Designing a helical minibinder for a Sphingomonas DUF2059 protein

The binder covers a mostly helical surface on the DUF2059 domain-containing protein from Sphingomonas. Two stretches of the target chain form this site, both rich in leucine and methionine and dotted with acidic side chains.

Target sequence: MIAALFLLLATPQTAPVPAPAAQTAADLDTRLAKARIIVETSMPTEQRNKMFHQMLDAMMSNMIGGMMQGDPQLAKSLETNTEAAKLLASFVERQKKLALEDLTETGPEMVEAMASAYAKRFSLAELTEVEAFVATPTGARFFQAGTQILNDPAVAEWQRKLFAKAQAREEAELRRLLDELTPLMEKHDAQPSNS

The binder has 83 residues and lays two helices against this surface.

Starting sequence: NKKAKLLAAIVILKMIVRFAKAILAFEAIEYRAKLESGDDEDEDEYIEAIKEIKEAIEELMELNKELTEMKDELIEELEEEQK

The predicted pose of the binder on its target:
Amino acid sequence: MIAALFLLLATPQTAPVPAPAAQTAADLDTRLAKARIIVETSMPTEQRNKMFHQMLDAMMSNMIGGMMQGDPQLAKSLETNTEAAKLLASFVERQKKLALEDLTETGPEMVEAMASAYAKRFSLAELTEVEAFVATPTGARFFQAGTQILNDPAVAEWQRKLFAKAQAREEAELRRLLDELTPLMEKHDAQPSNS
Amino acid sequence: NKKAKLLAAIVILKMIVRFAKAILAFEAIEYRAKLESGDDEDEDEYIEAIKEIKEAIEELMELNKELTEMKDELIEELEEEQK
Repeated sequence: MIAALFLLLATPQTAPVPAPAAQTAADLDTRLAKARIIVETSMPTEQRNKMFHQMLDAMMSNMIGGMMQGDPQLAKSLETNTEAAKLLASFVERQKKLALEDLTETGPEMVEAMASAYAKRFSLAELTEVEAFVATPTGARFFQAGTQILNDPAVAEWQRKLFAKAQAREEAELRRLLDELTPLMEKHDAQPSNS
Repeated sequence: NKKAKLLAAIVILKMIVRFAKAILAFEAIEYRAKLESGDDEDEDEYIEAIKEIKEAIEELMELNKELTEMKDELIEELEEEQK
């Protein structure tokens, strides 16, 4: 899920986009058709499982790496205790396998959801331009490289830092949420009981 | 051997607890947004859900604290066995 969002954000955005021309209901079916072509060219059915596997690998590896950066004693312990490290890896591999099965089964739903999102945001003329670009060898390669970019060491280092930072602040932020929720329950409990 | 299995289990449980806390926090935020939207017919339902979610998050935070203490003790024991 998170890595799929990163793939969408990895699509090139060069400059602030001027306000788009109004999309109308009259050309919605045509916009959806072009958006489907763009998505299917960017994530071809025959390569989709490989792209999902690369995405899951990146997400899990960077989450685990961030956990290790946030807990150096645990990282050291797992380096010396290979049985514990293998059991953890086996659990992670099973979760990736199960997630890959779900992603594979829901691939058509993903295509329709992404196509709908593109159709809502881009005019017919803009989608025609993108369709033409992804039809080129360079365009297809650029869009299909997204999952491999997530596995690049520079991206992984940045993601691991983000996971470690999120872990470090988790308890404080949950405590803050709980404090924000308390007044809502006090207001409700103070209401007169009238049936 | 048994300590290695226990260490792996504790780490896995801490990962699961983290995921559960995140899901519950998102659900609490969604119920708060519904409550703030002003639909009075479901107000009592939303407040009860928020109460239950808050209690669950508190229990998971305490469980994570206990798991951390167990992890730290186990790591010390494993390091002592290597001396």

Every structure and every effect on binding described here is computed, not measured. Each variant is made from the best design so far, the incumbent, and compared with it. Substitutions always refer to the binder.

1. V11Y: predicted binding deteriorates sharply versus the incumbent. Val11, in the binder's first helix, sits against target Met67, Leu74 and Leu88, whereas tyrosine keeps only Leu74. Binder Met15 shifts from target Ile64 to Phe91, and binder Lys71 and Ile75 both lose target Leu74. The ring is probably too bulky for a space that suits valine, so it disturbs the surrounding packing. The starting design remains the incumbent.

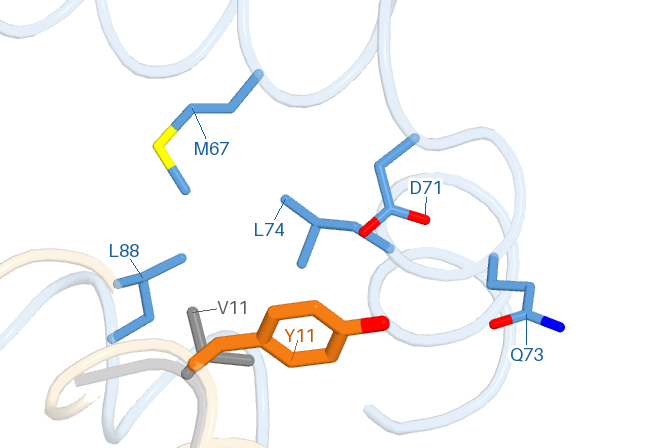
V11Y, with the old side chain in gray, the new one in orange, and target Met67, Asp71, Gln73, Leu74 and Leu88 in blue. Throughout, dashed lines are the polar contacts of just the one model drawn; some don't hold up in repeat predictions, and the text doesn't count them.

2. I12A, K71V and I75F together are expected to lower affinity greatly. Binder Ala12 still touches target Phe91, but Val71 cannot form the lysine's salt bridge with target Asp71. Binder Phe75 meets target Gln73 and Lys76 in place of Leu74 and Ser77, and contacts along the first helix also shift. The lost charge pair and rearranged packing may both contribute, though neither is isolated. None of the substitutions is kept.

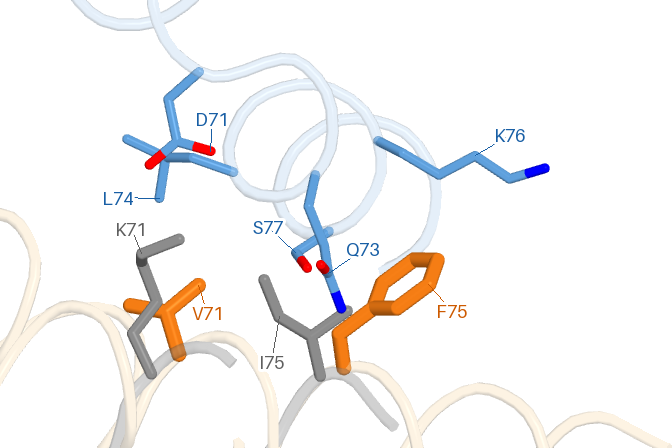
I75F and K71V beside target Asp71, Gln73, Leu74, Lys76 and Ser77.

3. The Q82S variant's computed affinity seems about the same as the incumbent's. Gln82, at the end of the binder's second helix, only grazes target Thr80, and serine makes no lasting contact. There is apparently little to lose by shortening this side chain, and Gln82 stays.

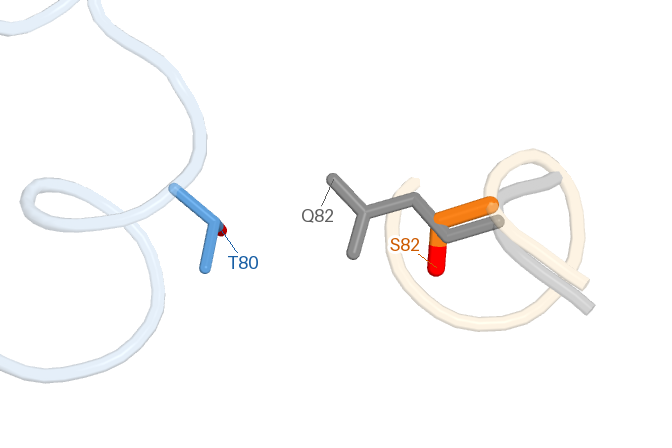
Q82S near target Thr80.

4. Introduced into the incumbent, R18N, K54Y and M61W produce a predicted loss in binding. Binder Arg18 hydrogen-bonds to target Gln167 and forms a salt bridge with target Glu170, which the short, neutral asparagine hardly reaches. Binder Lys21 loses its bridge to that glutamate too. The aromatics do extend the packing, Tyr54 to target Leu181 and Trp61 to target Arg175 and Leu178, but plausibly too little to repay the lost polar network. The incumbent stands.

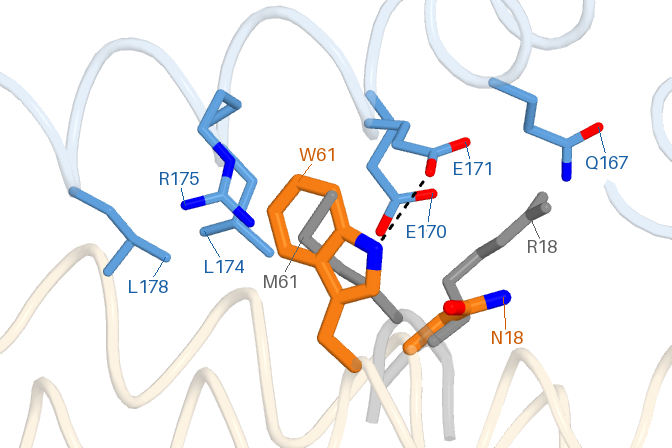
M61W and R18N with target Gln167, Glu170, Glu171, Leu174, Arg175 and Leu178.

5. When I50F, K54M and I75W are applied, binding is predicted to weaken severely. In the incumbent, Ile50 rests on target Leu181, Lys54 on target Leu178 and Met185, and Ile75 on target Leu74 and Ser77. The variant cannot be placed reliably on the target, so no new contacts are available to explain the result. Crowding by the larger rings is one possibility. The variant is dropped.

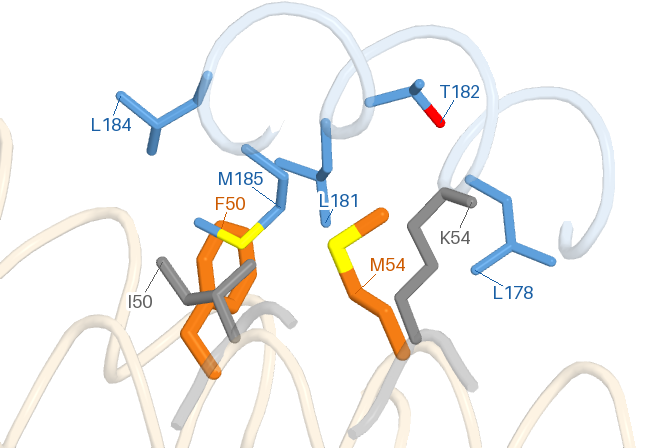
K54M and I50F with target Leu178, Leu181, Thr182, Leu184 and Met185.

6. With K21Q, the modelled affinity stays about where it was. Glutamine preserves the lysine's packing against target Leu174 but gives up the salt bridge to target Glu170. That bridge therefore looks dispensable, perhaps because binder Arg18 already pairs with the same glutamate. The incumbent is unchanged.

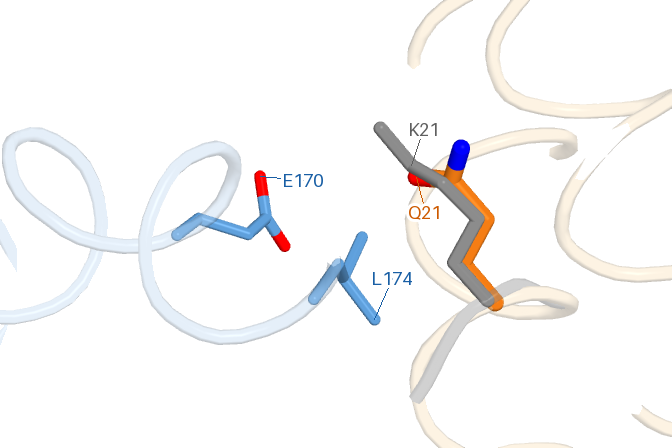
K21Q beside target Glu170 and Leu174.

7. K5L, M15K and R32H: computed binding deteriorates steeply. Beforehand, binder Lys5 touches target Leu87, Met15 nestles against target Ile64 and Met67, and Arg32 pairs with target Glu180 while lying on Leu184. No trustworthy bound arrangement emerges for the variant. Burying a lysine's charge among nonpolar residues is generally costly, and the shorter, mostly neutral histidine is a poor salt-bridge partner, so either could be responsible. All three substitutions are discarded.

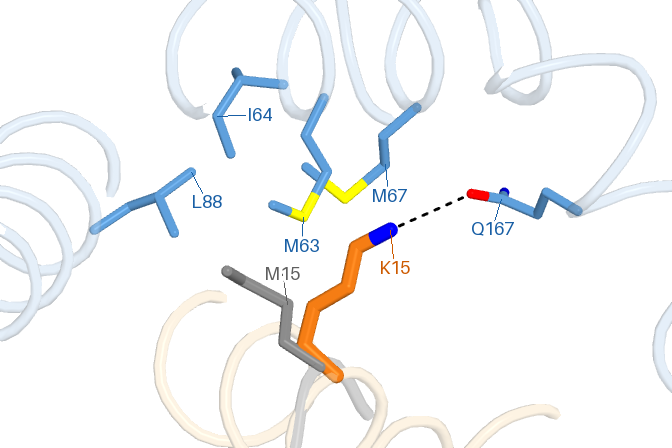
M15K among target Met63, Ile64, Met67, Leu88 and Gln167.

8. K51R in the binder's second helix is expected to raise affinity. Like the lysine, arginine lies against target Met185, but it also forms a salt bridge with target Asp189. A turn away, binder Ile47 gains contact with target Leu184 and Met185. Arginine's reach and broad charged group probably allow the new pairing and help seat this part of the helix. This variant becomes the incumbent.

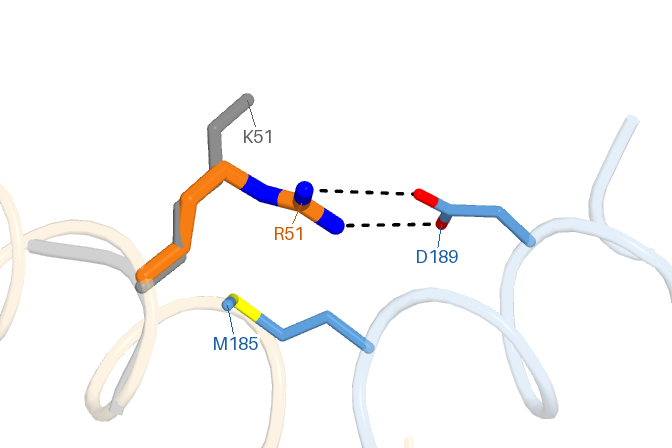
K51R with target Met185 and Asp189.

9. For the variant with A4Q, K21L and A22S, predicted affinity is higher than the incumbent's. Binder Ala4 simply touches target Glu83 and Ala84; glutamine also reaches target Asn81 and hydrogen-bonds to the target backbone at Thr82, Glu83 and Ala84. Binder Leu21 keeps target Leu174 without the Glu170 bridge, and position 22 has no stable contact before or after. Elsewhere, binder Lys5 gains target Glu83 and binder Leu78 gains target Asn81, while binder Phe19 loses target Met63. The hydrogen bonds or the more hydrophobic position 21 could help, but the gain belongs to the set. All three are carried forward.

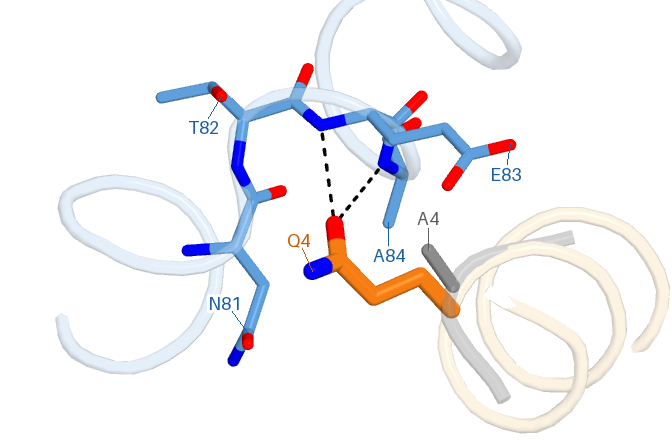
A4Q beside target Asn81, Thr82, Glu83 and Ala84.

10. Introduced into the new incumbent, L21V, I47F and L78Q produce a loss in modelled binding. Binder Val21 and Phe47 keep their predecessors' partners, and binder Gln78 replaces packing against target Asn81 with a hydrogen bond. These direct contacts do not explain the decline. It may reflect shifts elsewhere: despite some new contacts, binder Lys5, Met15 and Arg32 lose their packing with target Glu83, Met67 and Leu184, respectively. The set is not kept.

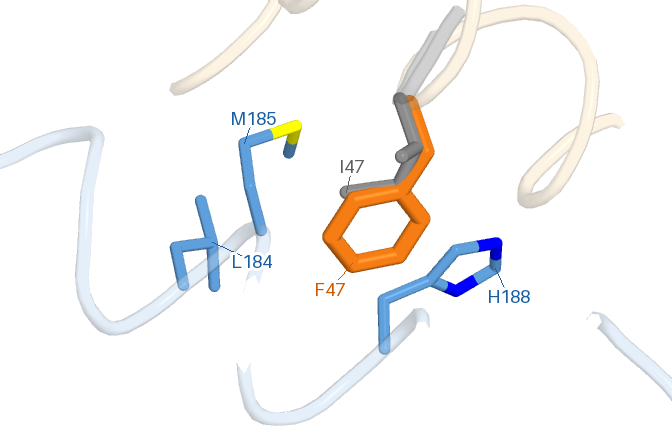
I47F with target Leu184, Met185 and His188.

11. When I12W, M61R and I75Q are applied, the hold on the target is expected to weaken. Binder Trp12 spreads beyond target Phe91 to Leu88, Val92 and Gln95. Binder Met61 lies on target Leu174 and Arg175; its replacement bridges to target Glu171 but brings a positive charge close to that same Arg175. Binder Gln75 loses target Leu74. Repulsion and lost hydrophobic contact may outweigh the additions, and the incumbent stays.

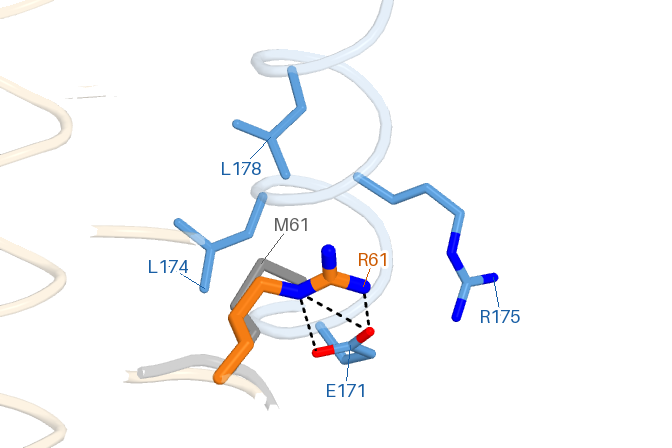
M61R among target Glu171, Leu174, Arg175 and Leu178.

12. With N1S, predicted affinity remains essentially where it was. The binder's first residue hydrogen-bonds to target Glu83 through its own backbone, which serine offers just as asparagine does. This likely explains why the side chain matters little. Asn1 is retained.

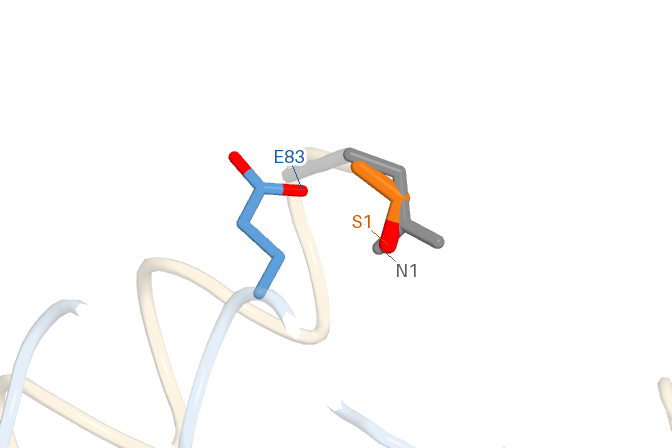
N1S near target Glu83.

13. Q4A: computed binding holds roughly steady. Restoring alanine removes the hydrogen bonds to the target backbone and leaves only glancing contact with target Glu83 and Ala84. Those bonds thus seem to add little, perhaps because they merely replace bonds to water. The gain in variant 9 may owe more to K21L or A22S, though neither is tested alone. The incumbent keeps Gln4.

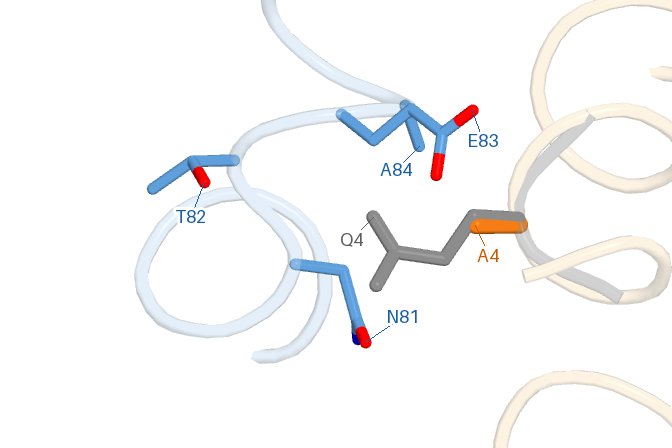
Q4A beside target Asn81, Thr82, Glu83 and Ala84.

14. K71R is expected to leave affinity more or less intact. Arginine preserves the salt bridge with target Asp71 but loses the lysine's contact with target Leu74, with scattered packing changes elsewhere. Either positive side chain appears to serve here, and binder Lys71 stays.

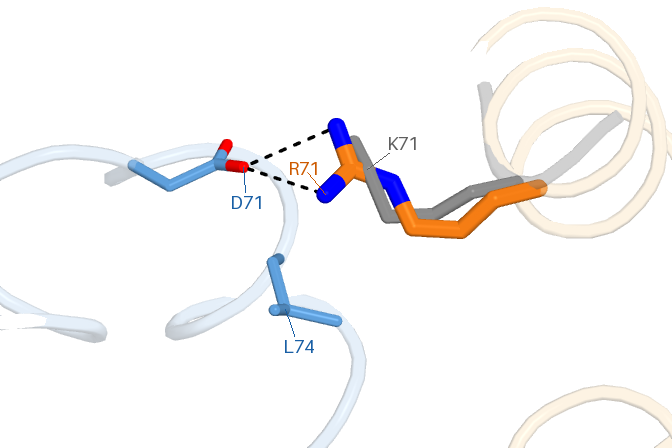
K71R with target Asp71 and Leu74.

15. The I12V variant's modelled affinity appears much the same as the incumbent's. Valine is one carbon smaller than isoleucine yet still meets target Phe91, suggesting that a modest nonpolar side chain is enough. The substitution is not adopted.

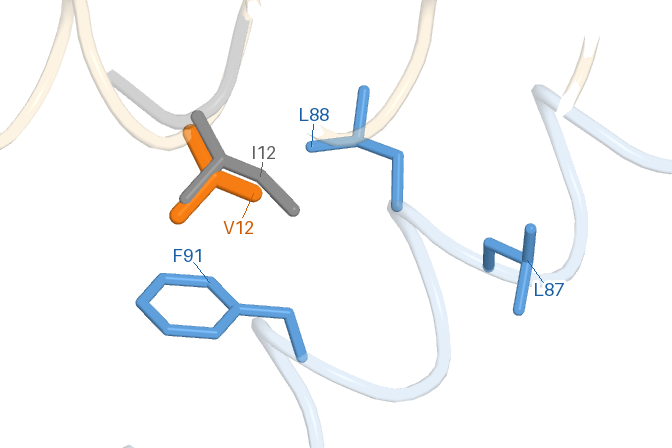
I12V near target Leu87, Leu88 and Phe91.

16. Introduced together, L7F, I16F and A28D produce a large predicted loss in binding. Binder Phe7 adds target Leu74, Ser77 and Leu78 to the leucine's contact with Ala84, and binder Phe16 newly reaches target Phe91. However, binder Val11 and Ile75 both lose target Leu74. Where binder Ala28 only skims target Leu177 and Leu181, aspartate presses a charge against them. Charge burial and displacement by the rings are both plausible causes, and the variant is set aside.

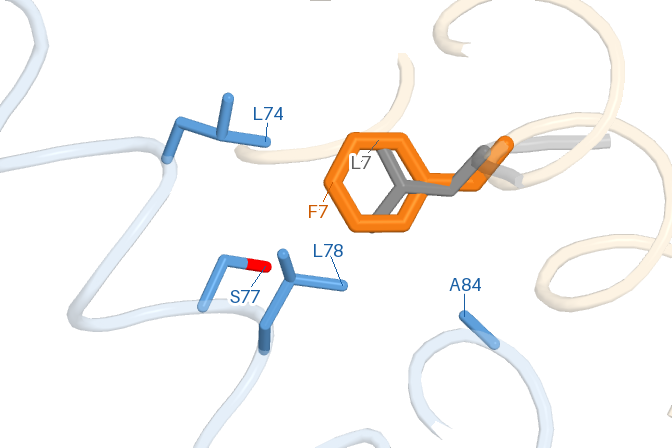
L7F among target Leu74, Ser77, Leu78 and Ala84.

The best design overall is variant 9, which carries A4Q, K21L, A22S and K51R. It is predicted to bind far better than the starting design, and its interface is modelled with confidence.

Final sequence: NKKQKLLAAIVILKMIVRFALSILAFEAIEYRAKLESGDDEDEDEYIEAIREIKEAIEELMELNKELTEMKDELIEELEEEQK

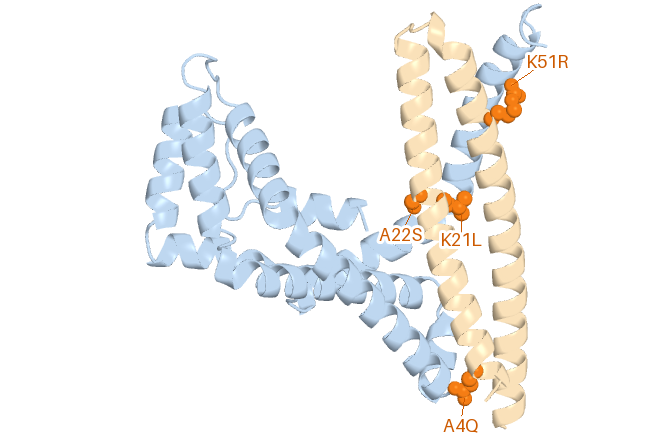
The whole final complex, with the target in pale blue, the binder in pale orange, and side chains that differ from the start as orange spheres.

For this target, the predictions favor nonpolar side chains of moderate size along the interface. Binder Val11, Ile12, Met15 and Ile75 cover the patch around target Met67, Leu74, Leu88 and Phe91, with valine also acceptable at position 12. Binder Leu21, Ile47, Ile50, Ile57 and Met61 follow the target helix from Leu174 to Met185.

Around this packing, the favored design sets positive side chains opposite target acids: binder Arg18, Arg32, Arg51 and Lys71 pair with target Glu170, Glu180, Asp189 and Asp71, respectively. Arginine at 51 is the only gain traced to a single substitution, while position 71 takes lysine or arginine. Binder positions 1, 4 and 82 tolerate smaller residues.

The predictions argue most directly against tyrosine at binder position 11. Evidence from combined substitutions is less certain, but it discourages adding large rings along the interface, removing the salt bridges at binder positions 18, 32 and 71, and placing a charge against nonpolar target residues or beside a like charge.